# A minibinder for a Nocardia DUF3558 domain-containing protein

Target sequence: MPSRGNTVRTLAITIGAVLLLAGCNDPSGTPTTSSAPSATTSASRTPVKDQAPWDPCGLSVDALRTAGLDPETKKQGIAGVEFDGWKVCNWRAQARWYDMSVLAGTPTLVAMQERRDFTGFQPLTIGSHRALQFTRVNDDKDQGCTVAVEVPGGTVAFDLLTRYGMTKEGEPCAVAGARAVDLVKYLPQN

Starting binder, 94 residues: MSELEKAKKALKELILYMRVPYPEKEKLLEELKKAKTEKDVKKVLVKAIDIFGSSPTGYLILKHVANLLGSPELEELVEKKKNDMDFYPGSSPQ

In silico complex, binder last:
């Protein structure tokens, strides 16, 4: 039985493991960012339609500051455009030399690894999550780096882009990984 | 904010966000900074379509900007640059 892969999600129920009643956690959650229906869900009596991805714009001021991001620079989406199947939020780092985009979507790490515009893949672990570090084929040297973290239902990518003309105060991939570590406890849990 | 100012803002955000070499980005940003008229902004948009239009992310944003400027001609140009790469909001141009 496939795990959270889309293929599996099309397998409904028949033998409906029920009792998923009392879904204690998720349904009573206040924030919509609690995307892990985890409950188990197993635990649903009907096949659950895809949930909206976890929303990185819901990260608290305290979480952002601990991660060295400036909460006052928050921008949802890109250039006023929303992207179906993705939640995107952006901040400038307090250190000012880079911007961080956090992108939550349904593609798997395998799907990310198959893209022809990504390169330099290195597997790693962030907290308890499998993750993949990579850069873009067309970047200048050290222009940026992405650490994509596997979560239930897809991927959360920590995408660092340096600001032109600013002195770099760290290596982009190492810094992107550090921000993923800073924020991993707020992601949908495995 | 006027439609022209919204278009300039969206175009600036696209240029800053997209993954292309810095010299190309900086040239566009300087040109956009100097753009005062709708004609000036459309010139920058044509160049941005050439550079970013093959990105799925770029396509969506450039289509939005062409719409803000009320330009069916530029919307058609955006459509000509579209490619079929799988969607990812940070997709790079081809």

The site on this Nocardia protein comprised a loop bearing Ile78, Ala79, Val81 and Phe83, a hydrophobic patch around Trp86, Leu103 and Phe118, and a more polar stretch from Arg136 to Tyr164. The binder met it with helices 1, 2 and 4, a connecting loop and its C-terminal tail. All structures and outcomes here were computed, not measured at the bench.

## 1. Tyr22→Asp

Tyr22→Asp appeared to impair predicted binding relative to the starting design. In helix 2, the tyrosine had rested against target Asp140, Gln143 and Tyr164 and hydrogen-bonded to Asp140 and Thr162. Aspartate kept only Tyr164, the pose shifted, and some tail contacts disappeared. A short acid probably could not replace the broad ring.

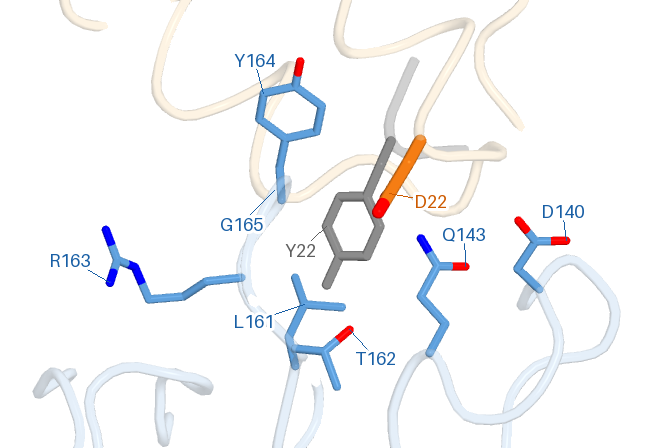
Tyr22→Asp near target Asp140, Gln143 and Tyr164, with the old side chain gray, the new one orange and target residues blue. These views use one predicted model apiece and draw its polar contacts as dashes; some don't hold up in repeat predictions, and the text doesn't count them.

## 2. Arg19→Lys

The Arg19→Lys mutant was expected to bind more avidly than the starting design and became the current lead. In this loop position, lysine kept the salt bridge to target Asp159 and added contact with Gly144, but gave up the Asp139 salt bridge and a hydrogen bond to the Leu160 backbone. It also avoided arginine's close approach to the like-charged target Arg136, which may have helped.

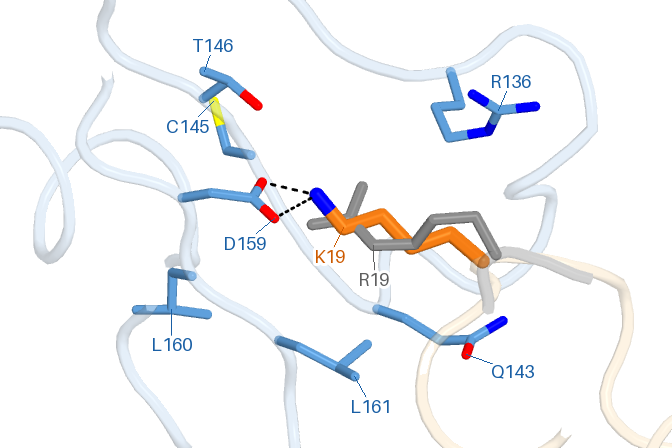
Arg19→Lys among target Arg136, Asp159 and Leu161.

## 3. Glu13→Lys

The binder bearing Glu13→Lys was predicted to engage the target far less tightly than the current lead. The helix 1 glutamate had touched target Ala79 and hydrogen-bonded to its backbone. The variant could not be placed reliably, perhaps because lysine cannot accept that bond and would bring positive charge near target Lys75.

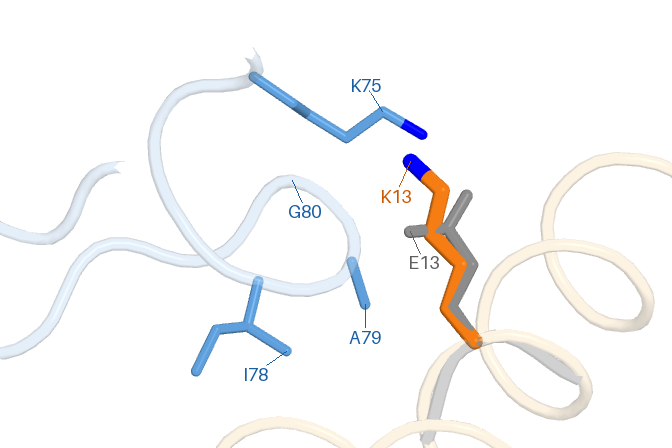
Glu13→Lys, overlaid on the earlier pose, near target Lys75 and Ala79.

## 4. Leu29→Arg

Versus the current lead, Leu29→Arg was modelled as a much weaker binder. The helix 2 leucine had leaned on target Tyr164, whereas arginine found no lasting partner. The pose moved, and binder Pro21 and Lys25 also lost contacts. New tail interactions did not compensate, suggesting that nonpolar packing against Tyr164 helped seat the helix.

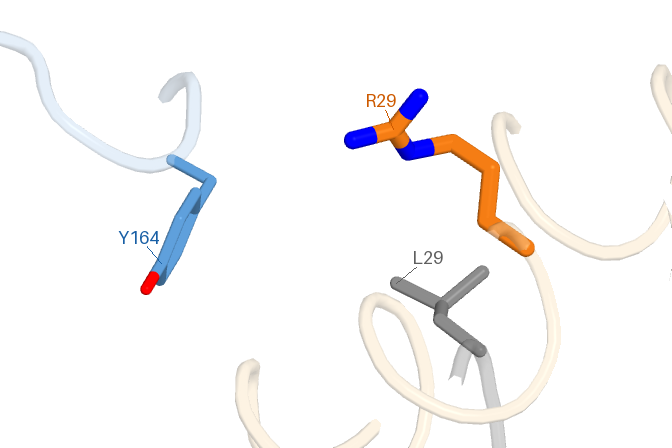
Leu29→Arg beside target Tyr164.

## 5. Phe87→Met

For Phe87→Met, predicted affinity stayed flat. This tail phenylalanine had no consistent target contact in the current lead. Methionine reached target Arg115, but that surface contact apparently added little, and the change was not kept.

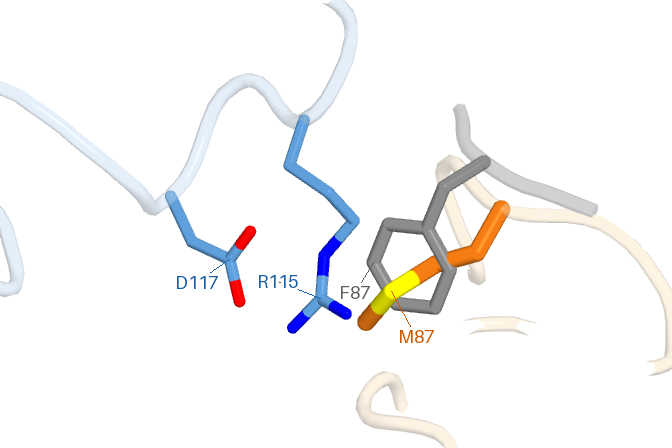
Phe87→Met near target Arg115 and Asp117.

## 6. Asp86→Gln

The Asp86→Gln variant bound about as well as the current lead in the model and was set aside. The tail aspartate had formed a salt bridge with target Arg116, which glutamine only grazed. The pair may have contributed little because water competes well for exposed charges.

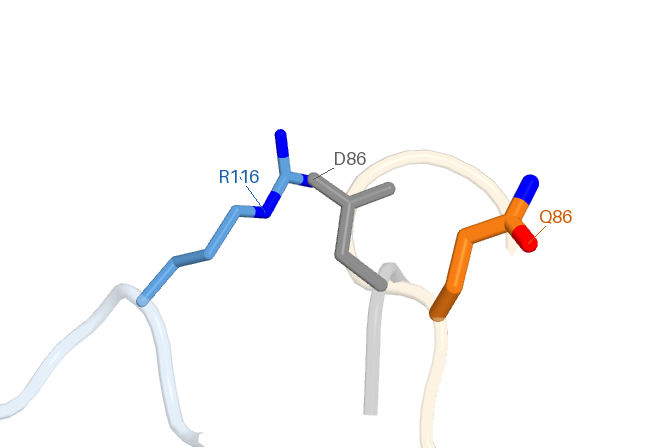
Asp86→Gln beside target Arg116.

## 7. Leu16→Ile

Leu16→Ile appeared to weaken predicted binding. Leucine in helix 1 had packed against target Tyr164. Isoleucine merely brushed target Leu161, and binder Pro21 lost contact with target Asp140. Since the two side chains are isomers, shape was the likely cause: isoleucine branches closer to the backbone.

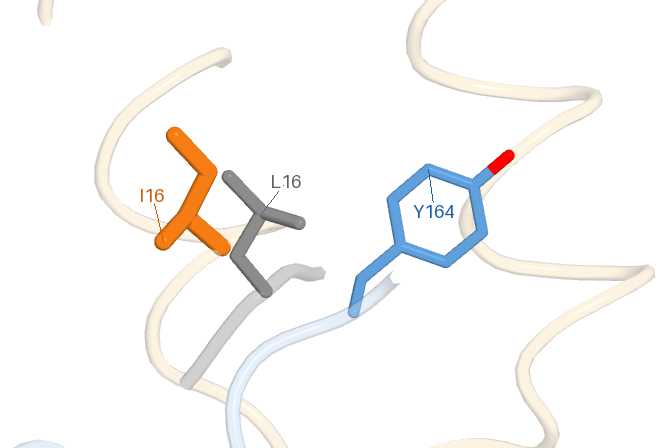
Leu16→Ile beside target Tyr164.

## 8. Ala10→Thr

The Ala10→Thr mutant was expected to bind much as the current lead did and was not retained. Both residues made only glancing contact from helix 1 with target Ala79. Binder Glu13 lost its hydrogen bond to that residue's backbone without evident cost, so this bond alone seemed not to explain the glutamate's value.

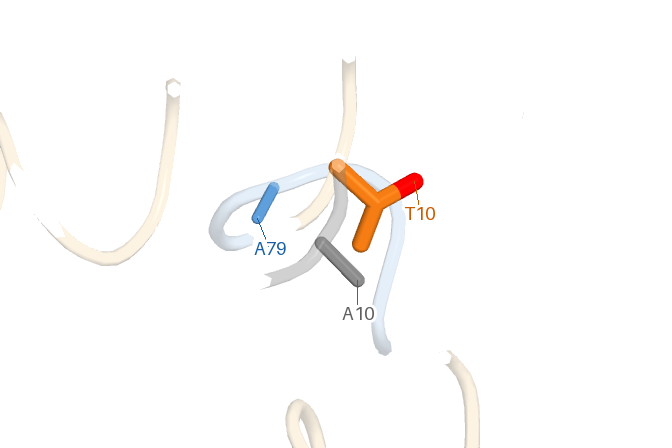
Ala10→Thr beside target Ala79.

## 9. Lys19→Ser

The binder bearing Lys19→Ser was computed to engage the target as tightly as the current lead, which kept its lysine. Serine gave up the salt bridge to target Asp159 and most of the packing, but hydrogen-bonded to the target backbone at Val137, Asn138 and Asp139. Binder Tyr17 also gained bonds to target Arg136, while Val20 and Pro21 lost contacts. One polar network plausibly replaced another, making positive charge optional here.

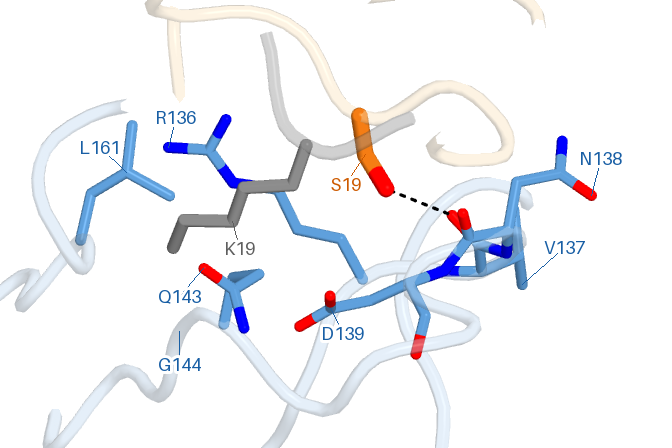
Lys19→Ser near target Arg136, Val137, Asn138 and Asp139.

## 10. Ile61→Trp

Versus the current lead, Ile61→Trp was predicted to be a far weaker binder. From helix 4, isoleucine had nestled against target Ile78, Ala79 and Val81. Tryptophan yielded no trustworthy arrangement of the complex, probably because its double ring was too bulky for this loop.

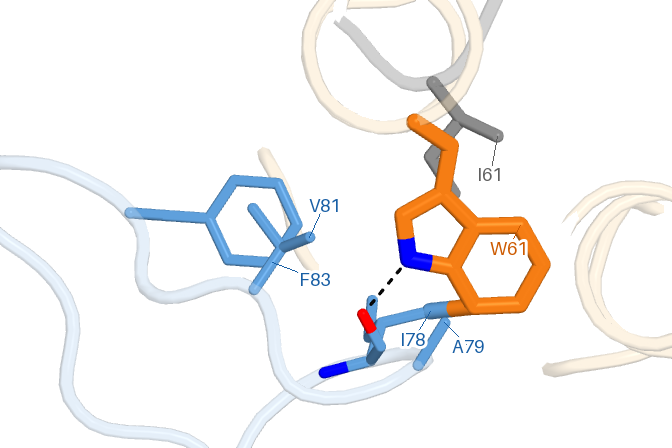
Ile61→Trp among target Ile78, Ala79, Val81 and Phe83.

## 11. Gly90→Asn

Gly90→Asn left predicted affinity level and was not carried forward. Both tail residues hydrogen-bonded to target Trp86 through their backbone, an interaction that needs no particular side chain. A new contact between binder Leu60 and target Val81 brought no evident benefit.

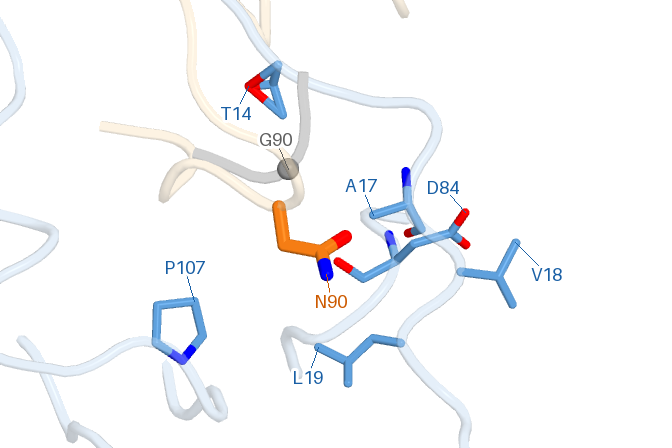
Gly90→Asn, with the old binder overlaid on the new pose and target Thr14, Ala17, Val18, Leu19, Asp84 and Pro107 drawn.

## 12. Glu13→Gln

The Glu13→Gln variant bound far worse in the model. Glutamine resembles glutamate in shape and could in principle still bond to the target Ala79 backbone, yet no dependable pose emerged. This pointed to the negative charge, near target Lys75, as the important feature.

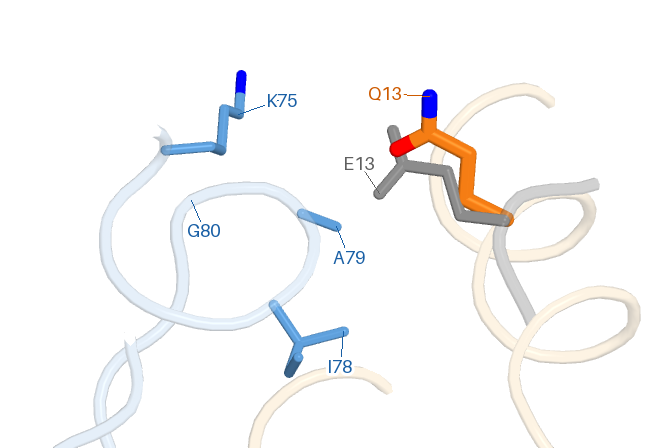
Glu13→Gln near target Lys75 and Ala79.

## 13. Ile61→Phe

Ile61→Phe appeared to impair predicted binding severely. Phenylalanine still touched target Ile78, Ala79 and Val81, although binder Glu13 lost its bond to Ala79. The contacts did not explain so large a drop, but together with tryptophan the result suggested a poor fit for aromatic rings.

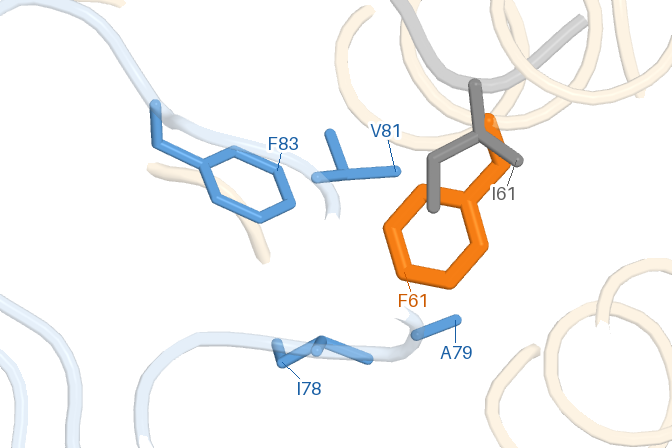
Ile61→Phe among target Ile78, Ala79, Val81 and Phe83.

## 14. Glu13→Met

The Glu13→Met mutant was expected to bind far less avidly than the current lead. Methionine offered similar length without a carboxylate, and again the binder could not be placed with confidence. Nonpolar contact with target Ala79 was apparently no substitute for the acid.

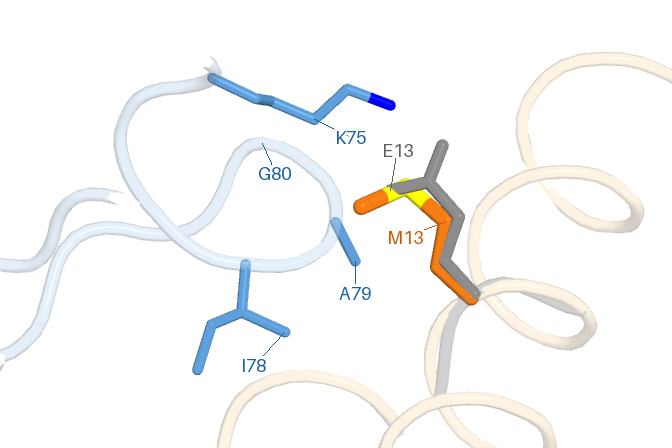
Glu13→Met, overlaid on the earlier pose, near target Lys75 and Ala79.

## 15. Gln94→Leu

The binder bearing Gln94→Leu was predicted to engage the target more tightly and became the current lead. The terminal glutamine had touched target Phe118 and Thr146. Leucine kept both and added Trp86, Leu103, Met112, Ala157 and Asp159, while its backbone hydrogen bond switched from target Arg136 to Arg115. Burying a nonpolar side chain in this largely hydrophobic pocket probably anchored the tail.

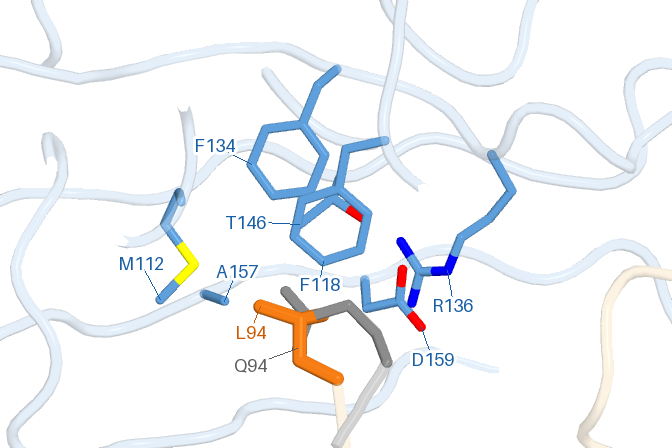
Gln94→Leu among target Met112, Phe118, Thr146 and Ala157.

## What the target wants

The best design carried Arg19→Lys + Gln94→Leu and was predicted to bind far better than the start, with a confidently modelled interface.

Final binder: MSELEKAKKALKELILYMKVPYPEKEKLLEELKKAKTEKDVKKVLVKAIDIFGSSPTGYLILKHVANLLGSPELEELVEKKKNDMDFYPGSSPL

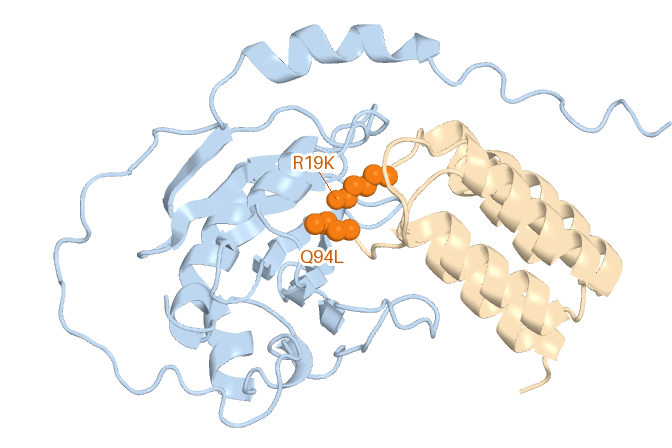
The final complex, with the target pale blue, the binder pale orange and the changed side chains as orange spheres.

The predictions favored glutamate at binder position 13, paired with target Lys75 in the final model, and isoleucine at 61 against the target's Ile78–Phe83 loop. They favored binder Leu16, Tyr22 and Leu29 around target Tyr164, and leucine at 94 in the pocket lined by target Trp86, Leu103 and Phe118. At binder position 19, lysine outperformed arginine and serine matched lysine. Positions 10, 86, 87 and 90 each tolerated the one change tried.

The models argued against losing the acid at 13, placing aromatic rings at 61, putting isoleucine at 16, or introducing charge at 22 or 29.